# Nanobody mutations at the surface of a DUF995 protein

The starting nanobody covers a patch of mostly hydrophobic β-strand side chains, bordered by polar and charged loops, on a DUF995 domain-containing protein from Alphaproteobacteria. Its CDR3 lies over the strands, while CDR2 and the nearby framework meet the loops. All structures and outcomes here are computed, not measured, with each effect taken from a comparison of predicted complexes.

Target sequence: MFRTLMITATAVLFSTAAFADPMATRYDNTTVITNAKGEVTKIHYNKDNTFEAMGPQGTMKGTWAITDGTLCLTQTEPAPAADAKPICNPVAEHAVGDKWEMGEGDAKVMIELVAGR

Starting nanobody: QVQLVESGGGLVQAGDSLTLSCAASGRTVSSYDMGWFRQHPGKEREFVASILRIDGDTYYADSVKGRFTISRDDVKNMVYLQMNSLKPEDTAVYYCAAFRSLFGIPSPRTVDYWGQGTQVTVSS

This is the structural model for those sequences.
């Protein structure tokens, strides 16, 4: 009895919830985007699938979802264009303190996950 | 709904200049960020240039910076790509695109509307 339990059940099938949510480190922290011109946008992602963004053009609010490995954002405030679609970009897990880039040429931005709000 | 129609493509020699035009209908270009993408034979579309609706800021791929200029005319509902000092490597189908920037990221993965494309061929 104990031999079978130790061999087969020990695998506990290696399930882990940690891979289920690539956004988890963002919820209590701030995503900071800096463009090539030095303009800064700060984003708060909430666990309830809402977000706020604050930048040089003012405040934006909306909702987010993960679809097929992409992070898709839908603006709700200010009111979006009537035919607006979600805006989608690749998403990866990041740790607090991570910096990474997105885009090409002078359209490149620096992204940092900063502790706290 | 927006329709985009490119024009001005053709066959030119290395060193030549060419102006591409994009006529928009339906909604005005002032409602969208606008851009140009290109597709080399057998490759995926790549970013060339963009112009944002709010500040009119312009952005360029490294391979075209200093040679290409994007502009827009909101009265005529037109977007332009001035291409100078053309190289054989610029040979591609060029697409006009309407999109919405997110957080100042002027080259989104998702484009709202594409044009039909116009061929540019640069012979050496």
């Amino acid at each position: 009895m104990f031999r079978t339990l130790m061999i087969t059940a020990t695998a506990v099938l290696f399930s882990t919830a940690a891979f289920a949510d690539p956004m988890a480190t963002r919820y209590d922290n701030t995503t900071v985007i800096t463009n090539a011109k030095g303009e800064v946008t700060k984003i708060h992602y909430n666990k309830d699938n809402t977000f706020e963004a604050m930048g040089p053009q003012g405040t934006m609010k909306g909702t987010w979802a993960i679809t097929d490995g992409t992070l898709c954002l839908t603006q709700t405030e200010p009111a979006p264009a009537a035919d607006a679609k979600p805006i989608c970009n690749p998403v990866a897990e990041h740790a607090v303190g991570d910096k990474w880039e997105m885009g090409e040429g002078d359209a490149k931005v620096m992204i940092e996950l900063v502790a706290g709000r | 709904q927006v329709q985009l129609v490119e024009s001005g493509g053709g066959l030119v020699q290395a060193g030549d200049s060419l102006t591409l035009s994009c006529a928009a209908s339906g909604r005005t270009v002032s409602s969208y960020d606008m851009g140009w993408f290109r597709q080399h034979p057998g490759k995926e579309r790549e970013f060339v240039a963009s112009i944002l609706r709010i500040d009119g800021d312009t952005y360029y791929a490294d391979s075209v910076k200093g040679r290409f200029t994007i502009s827009r005319d909101d009265v005529k509902n037109m977007v332009y790509l001035q291409m100078n000092s053309l190289k054989p490597e610029d040979t591609a189908v060029y697409y006009c695109a309407a999109f919405r920037s997110l957080f100042g990221i002027p080259s989104p993965r998702t484009v709202d509307y594409w044009g039909q494309g116009t061929q540019v061929t640069v012979s050496s």

Numbering is sequential along each chain and follows no antibody scheme. Target residues are labelled as such, and all others belong to the nanobody. Each mutant is built on and compared with the template, the best design so far.

## 1. R100K+P106W

R100 lies against target A84, K85 and I87 and hydrogen-bonds to the backbone of target K85. P106 touches target A107.

The likely result is a large loss in predicted affinity, and no reliable complex emerges. Lysine keeps the charge but lacks arginine's flat hydrogen-bonding group, while tryptophan may crowd the loop. The starting design remains the template.

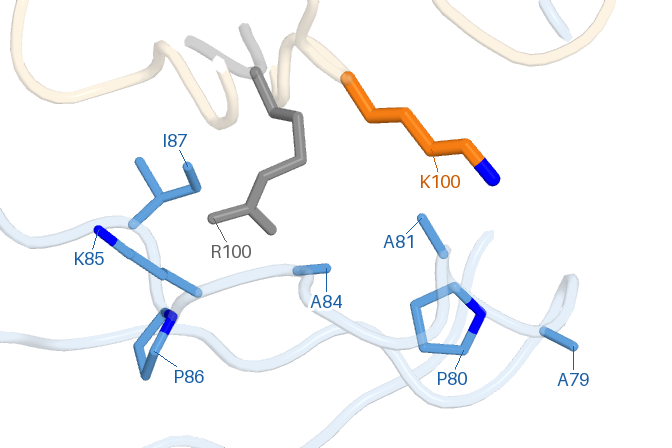
R100K near target A84, K85 and I87, with the old side chain gray, the new one orange and target residues blue. Dashes in these pictures mark polar contacts in a single prediction; the text follows the consensus of the predictions, so the two can differ.

## 2. R100H+G104K

R100 again contacts target A84, K85 and I87, while G104 only grazes target N35.

Predicted affinity comes out ahead of the template's. K104 forms a salt bridge with target E39 and rests on target Q57. H100 keeps only target A84, but Y32 gains target D83 and L102 gains target Q75. The salt bridge plausibly helps, since target E39 also faces the nanobody's acidic D55 and D57, though neither mutation is tested alone. Both carry forward.

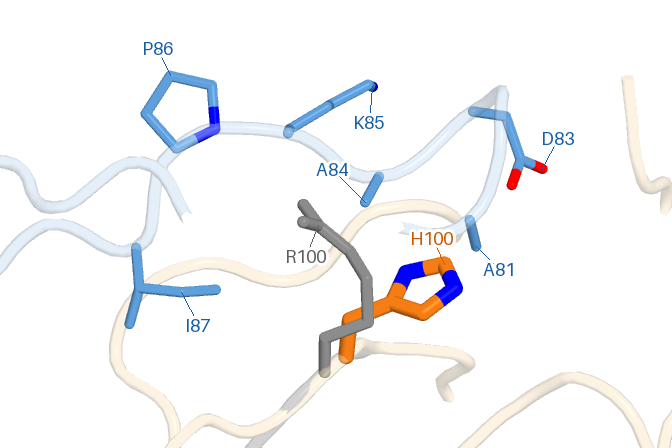
R100H beside target A84, K85 and I87.

## 3. F99G+F103Q+S107Y

F99 has no consistent target contact, and S107 brushes target A107. F103 sits among target T41, I43, F51, A53, M60 and L73.

In the prediction, these mutations severely compromise binding and leave the placement uncertain. Losing the ring from that hydrophobic patch may contribute, as may a glycine loosening the base of CDR3. The template stays.

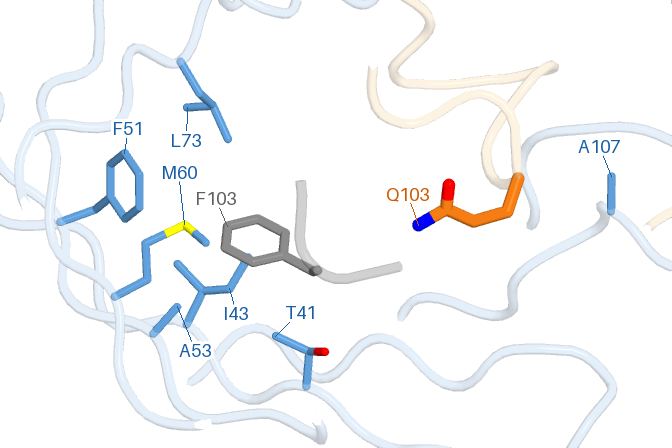
F103Q overlaid on the template's pose, near target I43, F51 and M60.

## 4. F103Q+I105L+T110Q

F103 occupies the hydrophobic patch, I105 touches target M102, and T110 hydrogen-bonds to the backbone of target C88.

Modelled binding deteriorates sharply, with no dependable pose. Three contact points change together, and this version of the loop may be unable to compensate. None is kept.

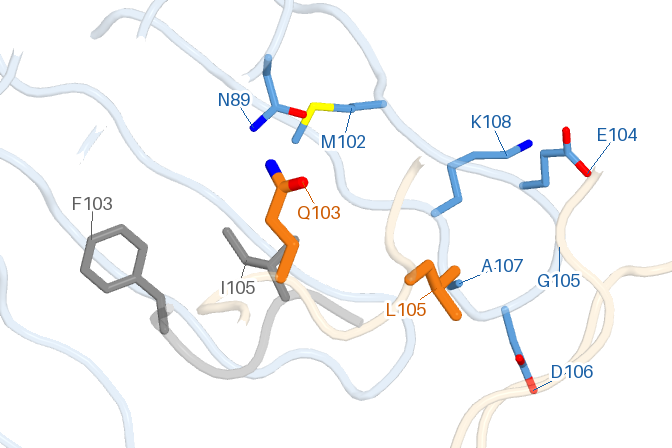
F103Q and I105L overlaid on the template's pose, with target N89, M102 and A107.

## 5. H100N+D112E

H100 touches target A84. D112 lies against target K85 and hydrogen-bonds to it through its own backbone.

In the model, the nanobody becomes much worse at binding and finds no convincing position. These modest changes might disturb the fit against the target's K85 loop, but the contacts do not explain so large a drop. The template is unchanged.

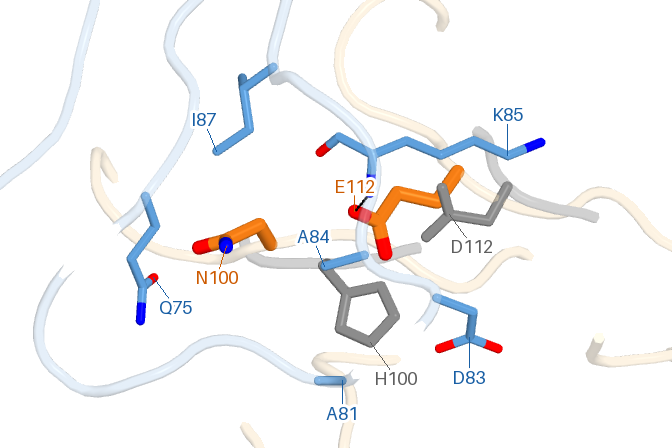
H100N and D112E near target D83, A84 and K85.

## 6. D57W+Y59N+F103T

D57 forms a salt bridge with target K37 but sits near the like-charged target E39. Y59 contacts target K37, D106 and A107, and F103 fills the hydrophobic patch.

The prediction points to a large loss in affinity, without a trustworthy complex. Removing a salt bridge and two aromatic contacts probably outweighs any relief of repulsion. The mutant is dropped.

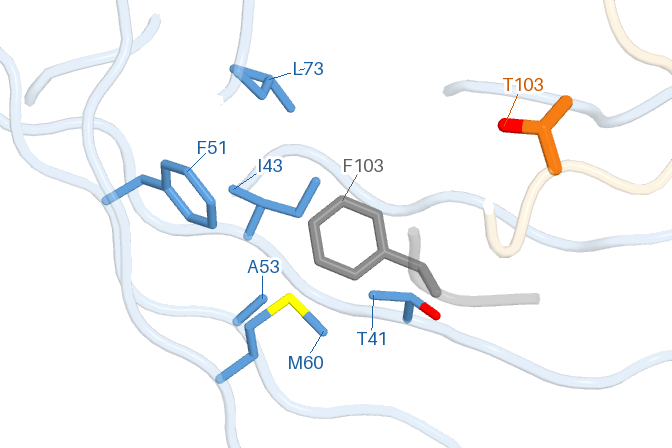
F103T overlaid on the template's pose, near target I43, F51 and L73.

## 7. D57L+H100L+K104T

D57 pairs with target K37, and H100 touches target A84. K104 pairs with target E39 and lies against target Q57.

Predicted affinity falls far behind, and the binding mode is unresolved. Neither leucine nor threonine can form a salt bridge, so losing both charge pairs is a likely cause. The template stands.

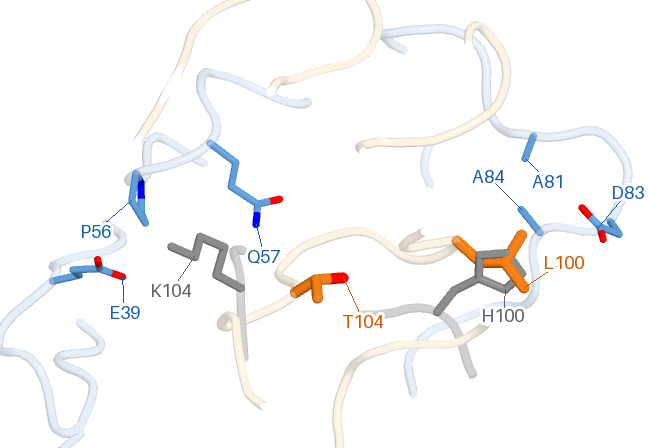
H100L and K104T with target E39, Q57 and A84.

## 8. S107Y+P108L+T110Q

S107 barely reaches target A107, P108 has no consistent contact, and T110 hydrogen-bonds to the backbone of target C88.

These mutations are predicted to boost binding. Y107 lies against target M102 and G103, and its backbone hydrogen-bonds to target N89. L108 also meets target N89, and Q110 rests on target K85.

Elsewhere, I105 gains target V109 and F47 moves from target A107 to E104, while Y32 loses target D83 and H100 loses target A84. Larger side chains probably put an underused stretch of CDR3 to work, although their separate contributions are unknown. This becomes the template.

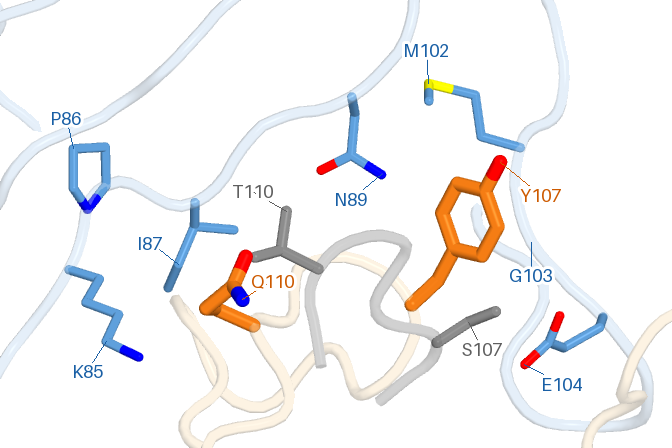
S107Y and T110Q with target K85, N89, M102 and G103.

## 9. S101T+F103Q

S101 grazes target I87. In this template, F103 contacts target T41, I43, A53 and M60.

Computed binding deteriorates greatly, and no credible pose is found. Glutamine may suit the patch poorly in this loop conformation, or the branched threonine may strain the loop. Neither is kept.

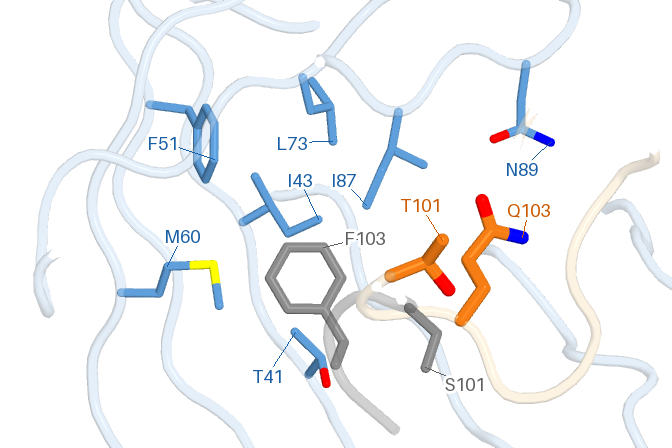
S101T and F103Q overlaid on the template's pose, near target I43, M60 and I87.

## 10. T58D+F103Q

T58 only brushes target K37, and F103 holds the same patch.

The model leaves this nanobody much worse at binding, with no settled placement. Sharing F103Q with mutant 9 suggests that glutamine is costly in this template, though D58 also adds acid to an already acidic CDR2. The template stays.

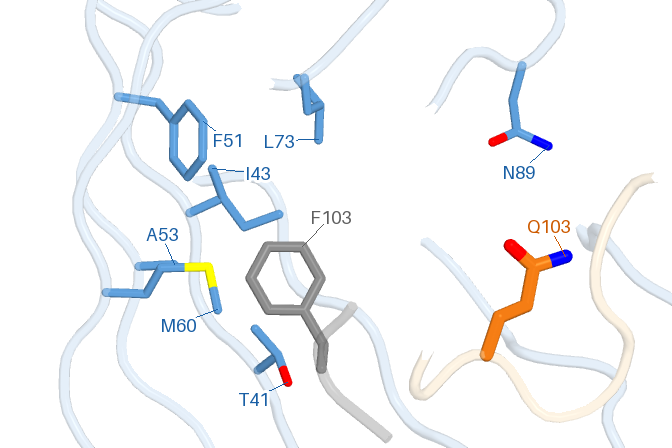
F103Q overlaid on the template's pose, near target T41, I43 and M60.

## 11. F103I+L108V+Q110E

F103 contacts target T41, I43, A53 and M60. L108 touches target N89, and Q110 touches target K85.

The expected effect is a loss in affinity, and the nanobody shifts. I103 touches target G58, T59 and M60 and makes a backbone hydrogen bond to target T41. V108 and E110 lack consistent contacts, so the new acid forms no lasting pair with target K85.

New hydrogen bonds link Q1 to target D83, R53 to target Q75 and T58 to target K37. They apparently cannot offset the lost packing, which includes F47 on target E104, Y59 on target A107 and K104 on target Q57. The mutant is dropped.

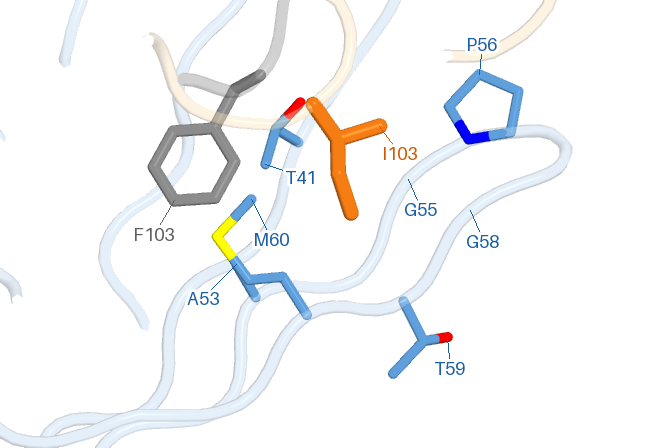
F103I near target T41, G58, T59 and M60.

## 12. T58R+F103M+Y107D

T58 grazes target K37, and F103 sits in the hydrophobic patch. Y107 contacts target N89, M102 and G103.

Predicted affinity comes out far behind, with no reliable complex. Aspartate is a poor substitute for a ring lying on methionine, and R58 could repel target K37. Either might mask the effect of M103. The template is unchanged.

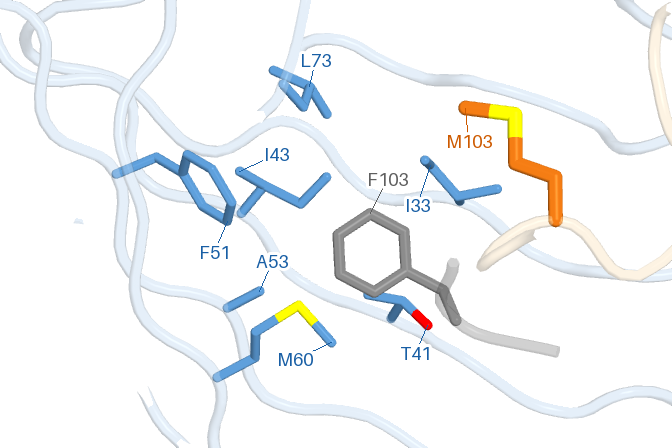
F103M overlaid on the template's pose, near target I43, F51 and M60.

## 13. F103Q+I105L+P106V

F103 contacts target T41, I43, A53 and M60. I105 touches target I33 and V109, and P106 touches target A107.

Together, the mutations are predicted to boost binding. Q103 hydrogen-bonds to the backbones of target A53, Q57 and G58 and lies against target T41, G55, Q57 and M60. L105 contacts target I33 and T41, while V106 keeps target A107. H100 now meets target A84, K85 and I87 and hydrogen-bonds to the K85 backbone. L102 loses target L73 and I87.

Every earlier F103Q mutant fared badly, including mutant 4, which also had L105, but all retained P106. Replacing that proline may free the loop so that the glutamine amide reaches backbone partners. No mutant isolates this effect. All three mutations enter the template.

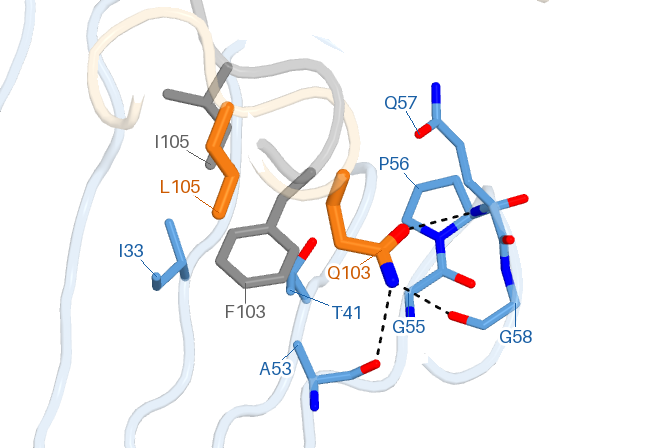
F103Q and I105L with target I33, T41, A53, Q57 and G58.

## 14. Y32G+I54T+K104R

Y32 hydrogen-bonds to target D83, and I54 touches target Q57. K104 forms its salt bridge with target E39 and lies against target P56 and Q57.

Modelled binding deteriorates steeply, and the pose becomes uncertain. Arginine preserves the charge, so its different shape or the trimmed CDR1 and CDR2 side chains may be responsible. The template stands.

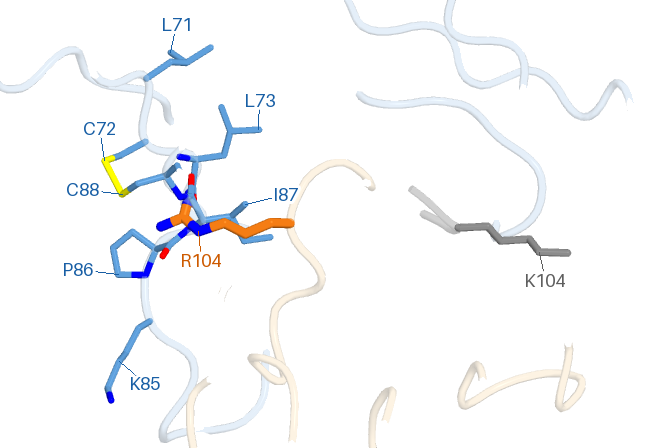
K104R overlaid on the template's pose, with target L73, K85 and I87.

## 15. H100D+K104I+L105F

H100 contacts target A84, K85 and I87. K104 pairs with target E39, and L105 touches target I33 and T41.

In the model, the nanobody ends up far worse at binding, with no convincing complex. Isoleucine removes the salt bridge, aspartate may fit poorly beside target I87, and phenylalanine may be too bulky. None is kept.

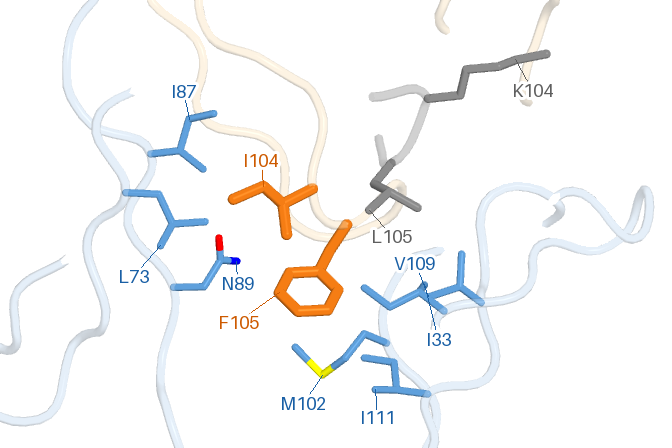
H100D is accompanied by K104I and L105F, the latter two shown overlaid on the template's pose with target I33, M102 and V109.

## What the predictions favor

Mutant 13 is the best design overall. Its interface is confidently modelled, and its predicted binding is far better than the start's. It carries R100H+F103Q+G104K+I105L+P106V+S107Y+P108L+T110Q.

Final nanobody: QVQLVESGGGLVQAGDSLTLSCAASGRTVSSYDMGWFRQHPGKEREFVASILRIDGDTYYADSVKGRFTISRDDVKNMVYLQMNSLKPEDTAVYYCAAFHSLQKLVYLRQVDYWGQGTQVTVSS

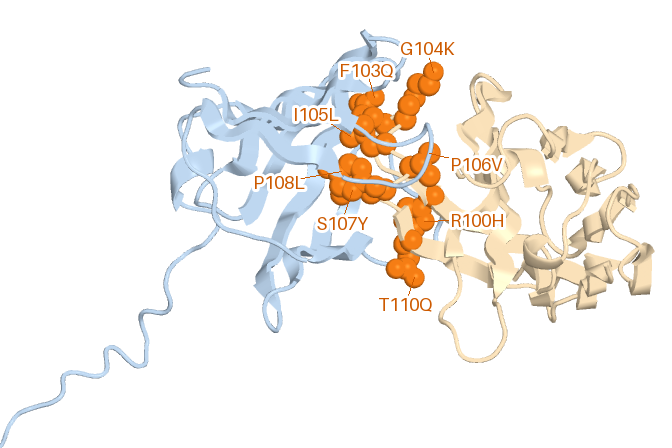
The final complex, with the target pale blue, the nanobody pale orange and side chains that differ from the start as orange spheres.

The predictions favor a CDR3 that covers the strands with nonpolar surface: L102 on target F51, A53 and M60, L105 on target I33, Y107 on target M102 and V109, and L108 on target I87. Position 103 works as phenylalanine in the hydrophobic patch, or as glutamine bonding to target backbone, the latter seen only alongside L105 and V106.

Around the rim, the models favor complementary charges: K104 with target E39, D57 with target K37, K65 with target D106, R109 with target E104 and R27 with target D83. H100 and Q110 lie along target K85 and I87, and Y60 hydrogen-bonds to target D106.

Combinations to avoid are those that remove the salt bridges at 57 or 104, shrink the side chains at 107 or 108, or change F103 while P106 remains. Because every mutant bundles several mutations, these are preferences for sets of residues, and a mutation that fares badly in one setting can still suit another.